# Covering a helix and its neighboring loop on TnpB

## The surface under the binder

Q: Which part of the target does the binder cover?

A: The target is TnpB, an accessory protein of IS66 family insertion sequences; the stretch used here may be a single domain. The binder covers a helix, the loop that follows it, and one spot on a nearby strand. Every structure and every binding outcome below is computed, not measured, so whether any of these designs really binds is unknown.

Target sequence: MILSSAIRAYVYAEAVDMRKSIDALGQIVAMSMGLNPLSGHVFVFIARRRDKAKLLVWDRHGFWVLYKRLERGRFADPARLAGNGIAMSELVAWLDGIDLSRVKRLPAVTASMVA

Starting binder, 80 residues: MSDVEAVFRRGERYGFEGSEELKELARRARSRRERFLINLVLIFFERLKRARRAGSPEAAALRADILNVLEALAEVRARQ

Q: How does the starting binder meet that surface?

A: Mostly through its helix 3. The binder's F36 lies against the target's D23, G26, Q27 and F63, L37 against L38, L40 against P37, I43 against M31, and F44 against N36. The side chain of R47 hydrogen-bonds to the backbone of A30 and M31. From helix 4, D65 and N68 hydrogen-bond to N36, D65 also rests against it, and A72 touches W58. This design is the first parent, the one each candidate is compared with until another replaces it.

## The aromatic pair and the helix end

Q: What if both helix 3 phenylalanines are replaced, with the changes F36L and F44H?

A: This candidate is predicted to bind worse, so the parent stays. F36 had covered D23, G26, Q27 and F63, and F44 had covered N36; neither replacement gets a dependable placement. Leucine has no aromatic ring and histidine is more polar, which may weaken a greasy contact, but the two effects can't be separated.

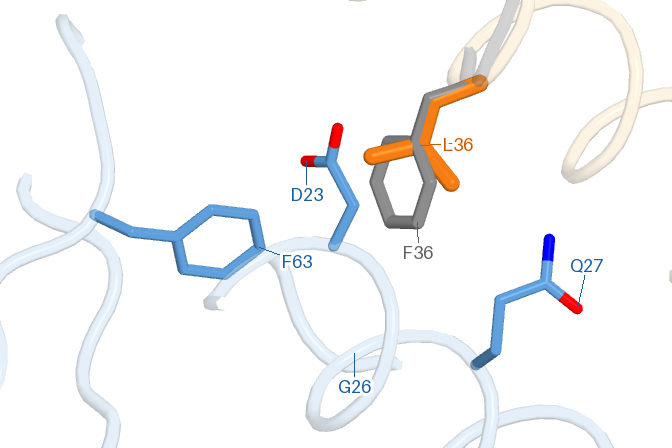
F36L, with the variant laid onto the earlier design's pose, near target residues D23, G26, Q27 and F63; the old side chain is gray, the new one orange and the target blue. Here and below, any dashes link polar atoms that lie close in one sampled model; the text goes by what most predictions agree on, which may be fewer bonds.

Q: What do R47K on helix 3 and N68S on helix 4 do together?

A: The pair is predicted to bind better and becomes the parent. K47 keeps the hydrogen bond to the backbone of M31, gives up the one to A30, and now rests against M31 as well. S68 still hydrogen-bonds to N36. Elsewhere, L40 and V69 reach L38, and R79 hydrogen-bonds to H61. Lysine's smaller head group may suit this spot, though neither change was tried alone.

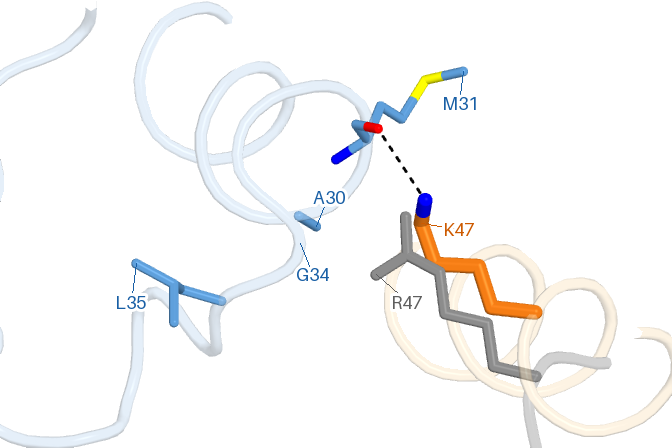
R47K near target residues A30, M31, G34 and L35.

Q: How does the parent respond to F44Y on helix 3 with R79Q on helix 4?

A: It is predicted to bind far worse, and the parent is kept. F44 had been touching A30 and N36, and R79 had been hydrogen-bonded to H61; the model places neither new side chain reliably. Tyrosine adds a polar hydroxyl to the ring, and glutamine removes a positive charge. Either could contribute.

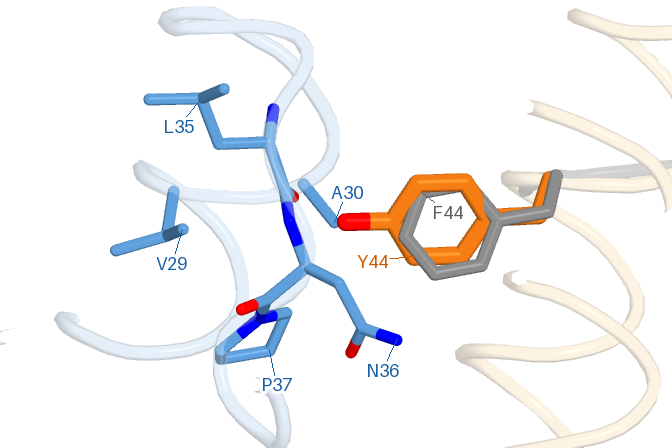
F44Y, with the variant laid onto the earlier design's pose, near target residues V29, A30, L35, N36 and P37.

## Outlying positions and the middle of helix 3

Q: What follows from S2N in the N-terminal loop, with A61G and R77Y on helix 4?

A: This candidate is predicted to bind better and is the new parent. None of the three positions has a lasting contact with the target, before or after. Elsewhere, R32 now lies against D23, a plausible match of opposite charges, while R79 loses its hydrogen bond to H61. These contacts don't clearly explain the gain, nor do they show which change matters.

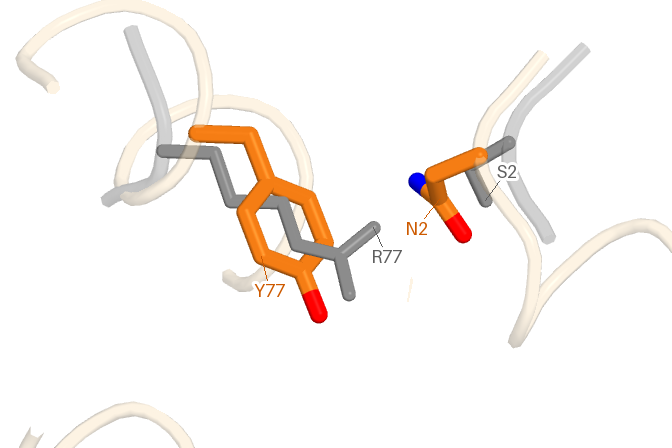
S2N and R77Y, with no target residue close enough to be drawn.

Q: Can helix 3 take R32K and F44M?

A: The prediction is far worse binding, and the parent is unchanged. R32 had rested against D23, and F44 against A30, L35 and N36; both replacements are left without a trustworthy position. Lysine keeps the positive charge, whereas methionine gives up the aromatic ring, so the second change is perhaps the likelier cause. That remains a guess, since they came together.

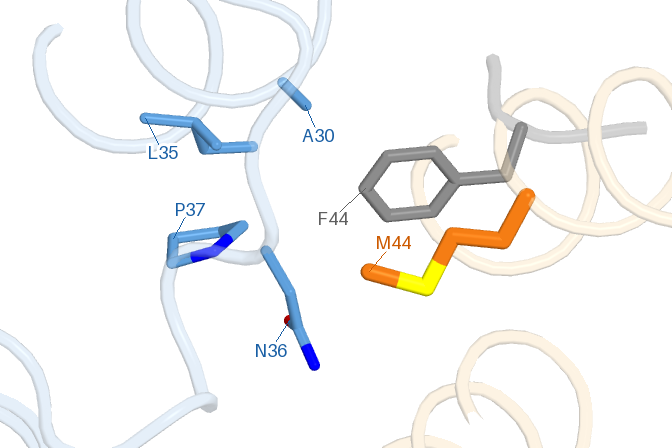
F44M near target residues A30, L35, N36 and P37.

Q: What if one phenylalanine shrinks and the other grows, as in F36L with F44W?

A: It is predicted to bind far worse, leaving the parent in place. F36 had covered D23, G26 and F63, and F44 had covered A30, L35 and N36. Neither leucine nor tryptophan settles convincingly. Tryptophan is aromatic but bulkier, so the space beside the loop may be limited; the loss of the ring at 36 could matter just as much.

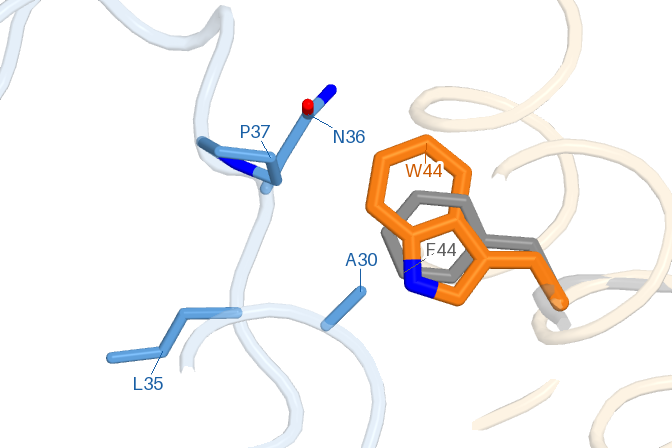
F44W, with the variant laid onto the earlier design's pose, near target residues A30, L35, N36 and P37.

## Along helix 3, with its partners on helix 4

Q: What happens with K47R and S68N, which restore the starting residues at both positions?

A: This candidate is predicted to bind worse, and the parent stands. R47 again hydrogen-bonds to the backbone of both A30 and M31, but no longer rests against M31, while N68 keeps the hydrogen bond to N36. R32 leaves D23, and L40 and V69 both leave L38. The extra hydrogen bond seems not to make up for the contacts lost.

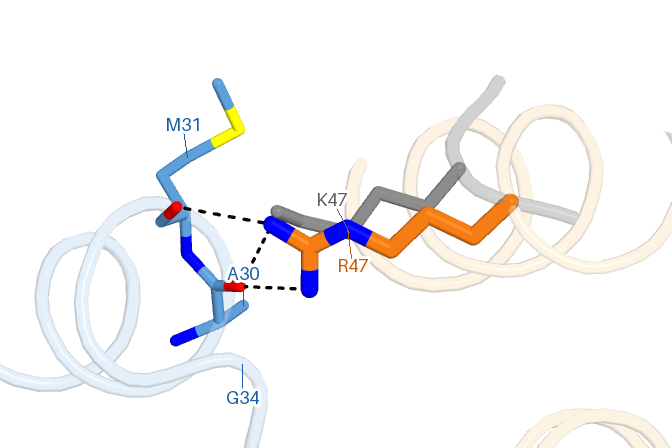
K47R near target residues A30, M31 and G34.

Q: Do L40T and F44I work on helix 3?

A: Binding is predicted to be far worse, so neither change is kept. L40 had touched P37 and L38, and F44 had touched A30, L35 and N36; the new side chains have no reliable placement. Threonine is smaller and more polar than leucine, and isoleucine is greasy but not aromatic. Both may fill this side of the loop less well.

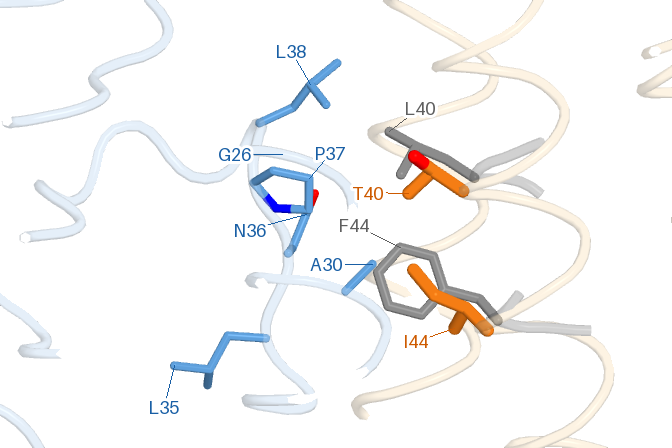
L40T and F44I near target residues G26, A30, L35, N36, P37 and L38.

Q: What about F36Y and K47F, at opposite ends of the helix 3 contact?

A: It is predicted to bind far worse, and the parent remains. F36 had lain against D23, G26 and F63; K47 had held the backbone of M31 and rested against that residue. Neither new residue is confidently placed. The side chain of phenylalanine cannot make the hydrogen bond lysine made, a likely cost, while tyrosine brings a polar group to a greasy contact.

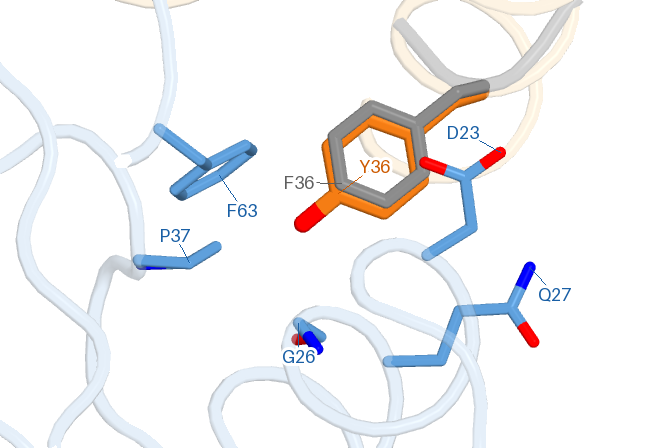
F36Y, with the variant laid onto the earlier design's pose, near target residues D23, G26, Q27, P37 and F63.

## Helix 4 beside N36

Q: How does the parent take E46R on helix 3 and D65S on helix 4?

A: The candidate is predicted to bind better and becomes the parent. R46, like E46 before it, has no lasting contact with the target. S65 still rests against N36 but loses the hydrogen bond D65 made. The contacts therefore don't account for the gain, and the pair doesn't reveal which change helps.

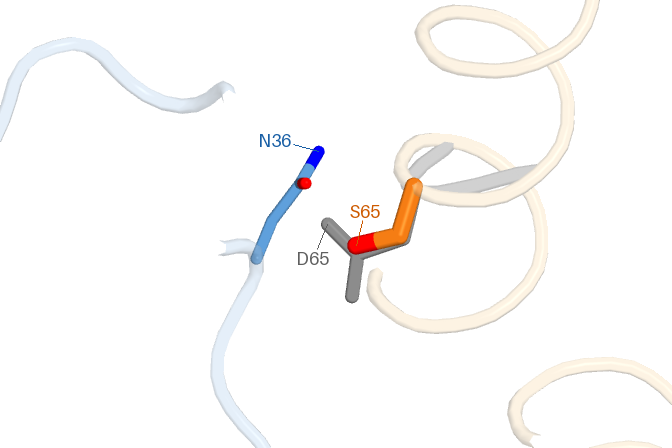
D65S near target residue N36.

Q: What if arginine and aspartate return to their starting places, through K47R and S65D?

A: This is predicted to bind worse, and the parent holds. Two hydrogen bonds return: R47 to the backbone of A30, alongside M31, and D65 to N36. In exchange, position 47 no longer rests against M31, and F44 loses touch with P37. More hydrogen bonds do not mean better predicted binding here, perhaps because the greasy contact shrinks.

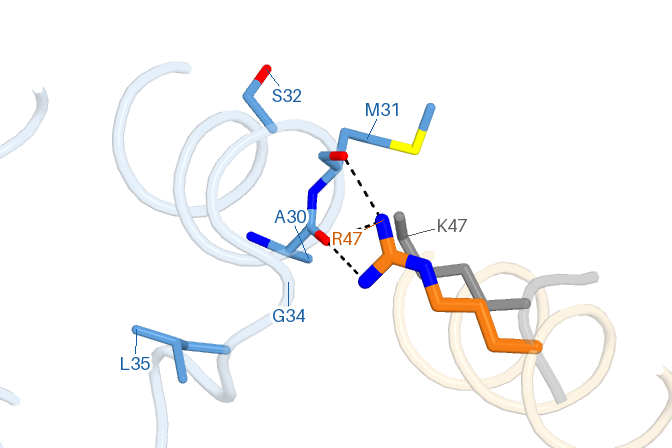
K47R near target residues A30, M31, S32, G34 and L35.

Q: What do N39H on helix 3 and S65Q on helix 4 bring?

A: Far worse predicted binding, with no change of parent. N39 had only grazed Q27, while S65 had rested against N36; neither replacement finds a dependable position. Both new side chains are larger, so crowding is a reasonable suspicion, but the contacts cannot confirm it.

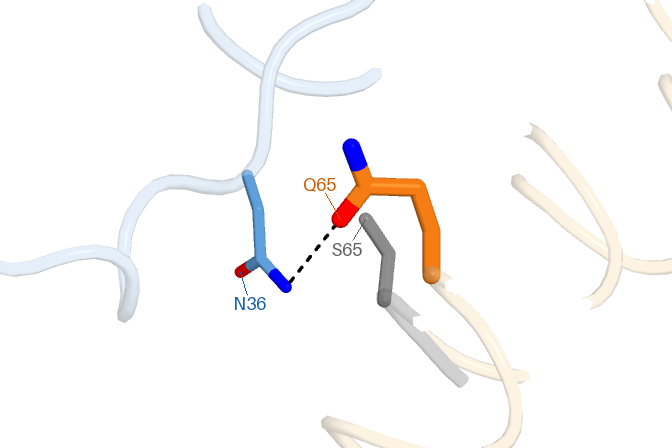
S65Q near target residue N36.

Q: Would larger residues along helix 4 serve, with S65Y, S68I and V69F?

A: The trio is predicted to bind far worse, and the parent is kept. S65 had touched N36, S68 had hydrogen-bonded to it, and V69 had rested against L38. None of the three replacements is placed with confidence. Isoleucine's side chain cannot hydrogen-bond, and all three are bulkier, so lost polarity and crowding may both play a part.

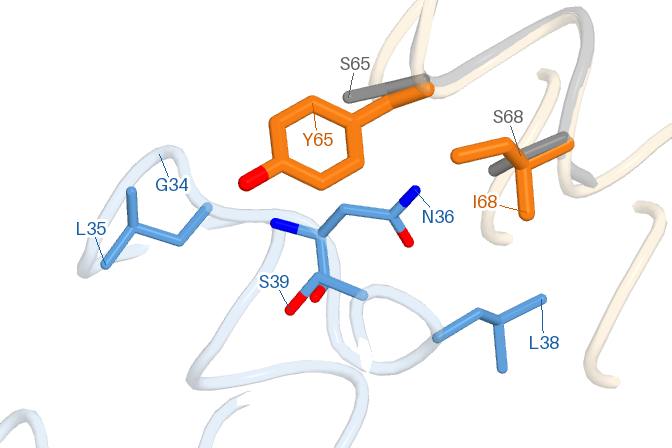
S65Y and S68I, with the variant laid onto the earlier design's pose, near target residues G34, L35, N36, L38 and S39.

## Both helices, from the F63 side outward

Q: What if F36K puts a charge on helix 3 while S65L makes helix 4 greasier?

A: It is predicted to bind far worse, and the parent stays. F36 had covered D23, G26 and F63, and S65 had touched N36; the model is unsure of both new side chains. Lysine might be drawn to the negative D23, yet it gives up the ring that lay against F63, which may cost more.

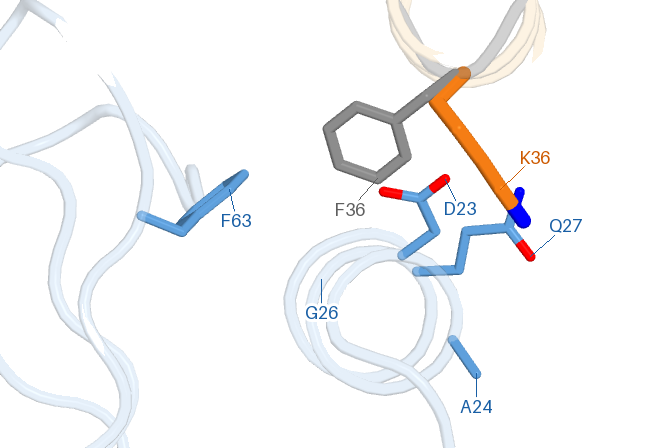
F36K, with the variant laid onto the earlier design's pose, near target residues D23, A24, G26, Q27 and F63.

Q: What comes of R33M on helix 3 with S68A and E75D on helix 4?

A: Binding is predicted to be far worse, so the parent goes on unchanged. S68 had hydrogen-bonded to N36, while R33 and E75 had made only marginal contact with H61 and R60. No replacement has a trustworthy placement. Alanine's side chain cannot make the serine's hydrogen bond, a plausible cause, but the other two changes may share in it.

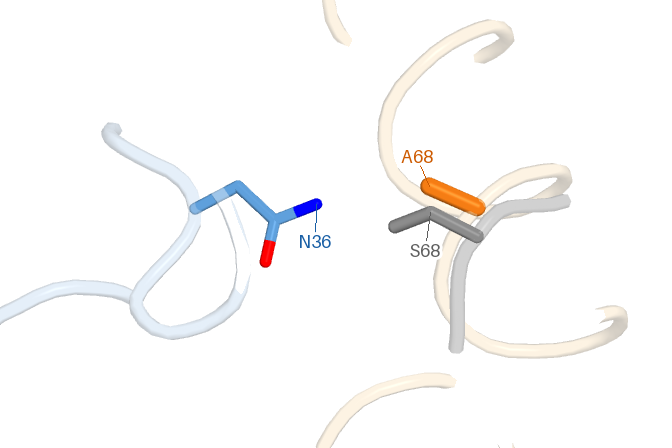
S68A near target residue N36.

Q: How does K23E on helix 2 combine with K47R?

A: This candidate is predicted to bind far worse, and the parent survives. Position 23 has no lasting contact either way, though its charge flips. R47 keeps the hydrogen bond to the backbone of M31 but no longer rests against that residue. That lost contact may contribute; the contacts alone don't explain so large a drop.

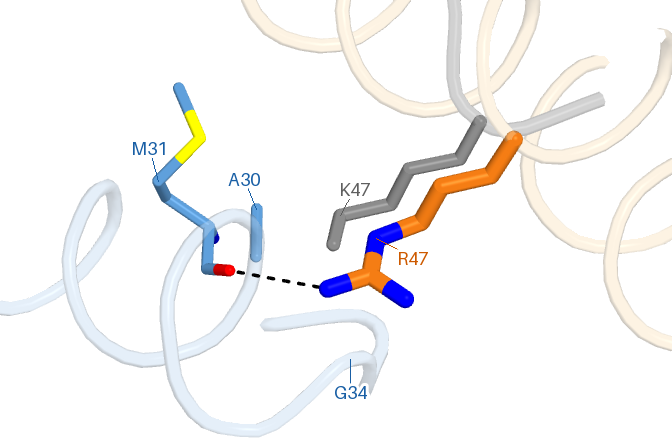
K47R near target residues A30, M31 and G34.

Q: Do N39D and L40F suit neighboring positions on helix 3?

A: The prediction is far worse binding, and the parent remains. N39 had brushed Q27, and L40 had rested against P37. Neither new side chain is reliably positioned. Phenylalanine is larger than leucine and aspartate adds a negative charge, so either could disturb the fit.

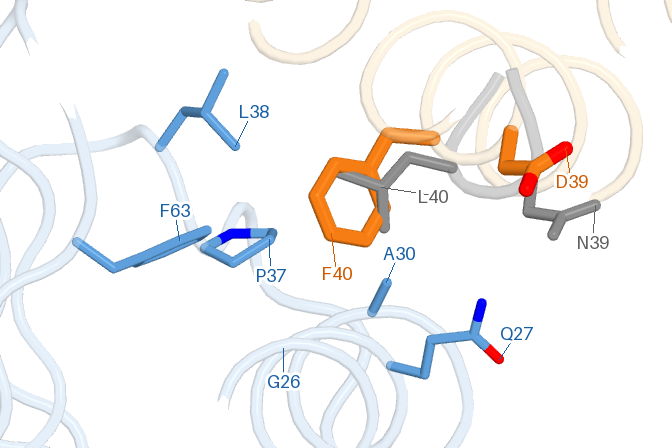
L40F and N39D near target residues G26, Q27, A30, P37, L38 and F63.

Q: What do R33Q on helix 3 and Q80R at the C-terminus do?

A: They are predicted to bind better, and both are carried forward. R33 had only a marginal contact with H61, which Q33 does not keep; position 80 has no lasting contact before or after. The positive charge effectively moves from one site to the other, but nothing in the contacts explains the gain.

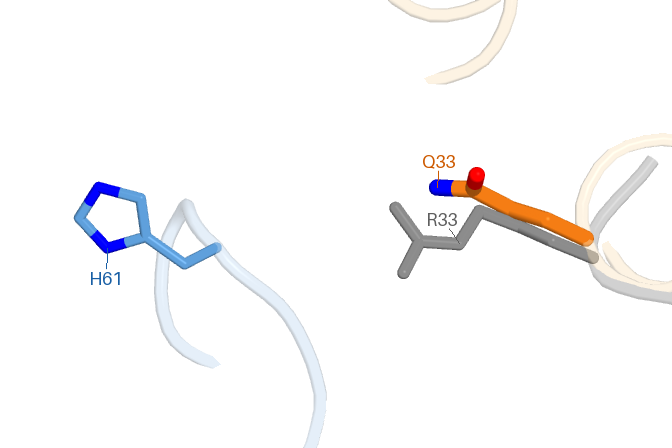
R33Q near target residue H61.

## The final design

Q: Which design comes out best?

A: The last candidate does, and it is predicted to bind far better than the starting binder. It carries S2N, R33Q, E46R, R47K, A61G, D65S, N68S, R77Y and Q80R.

Final binder: MNDVEAVFRRGERYGFEGSEELKELARRARSRQERFLINLVLIFFRKLKRARRAGSPEAAGLRASILSVLEALAEVYARR

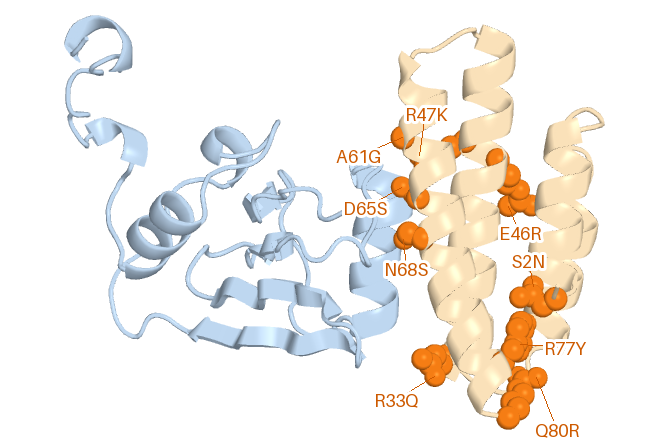
The whole final complex, with the target in pale blue, the binder in pale orange, and the side chains that differ from the start as orange spheres.

## What this target wants from a binder

Q: Which positions carry the interface, and what does each need?

A: The predictions favor phenylalanine at binder positions 36 and 44. F36 covers D23, G26 and F63, where leucine, tyrosine and lysine all fare worse; F44 covers A30, L35, N36 and P37, where histidine, tyrosine, methionine, tryptophan and isoleucine do. Leucine at 40, against P37, is favored over threonine and phenylalanine. I43 touches A30 and M31 but was never varied. Position 47 favors lysine, which both hydrogen-bonds to the backbone of M31 and rests against it; arginine loses every comparison, and phenylalanine fares badly too.

Q: What does the N36 side ask for?

A: Small, polar residues. Serine at 65 is favored over aspartate, glutamine, tyrosine and leucine, and serine at 68 over asparagine, alanine and isoleucine. V69 sits against L38, and its one replacement, phenylalanine, came in a failing trio.

Q: What is best avoided, and how firm is this?

A: The predictions advise against polar or misshapen substitutes for the two phenylalanines, bulk beside N36, and chasing hydrogen bonds at the expense of greasy contact. Changes away from the contact can accompany gains, for reasons the contacts don't show. Every candidate combined at least two changes, so each lesson about a single position is an inference, strongest where several different replacements fail.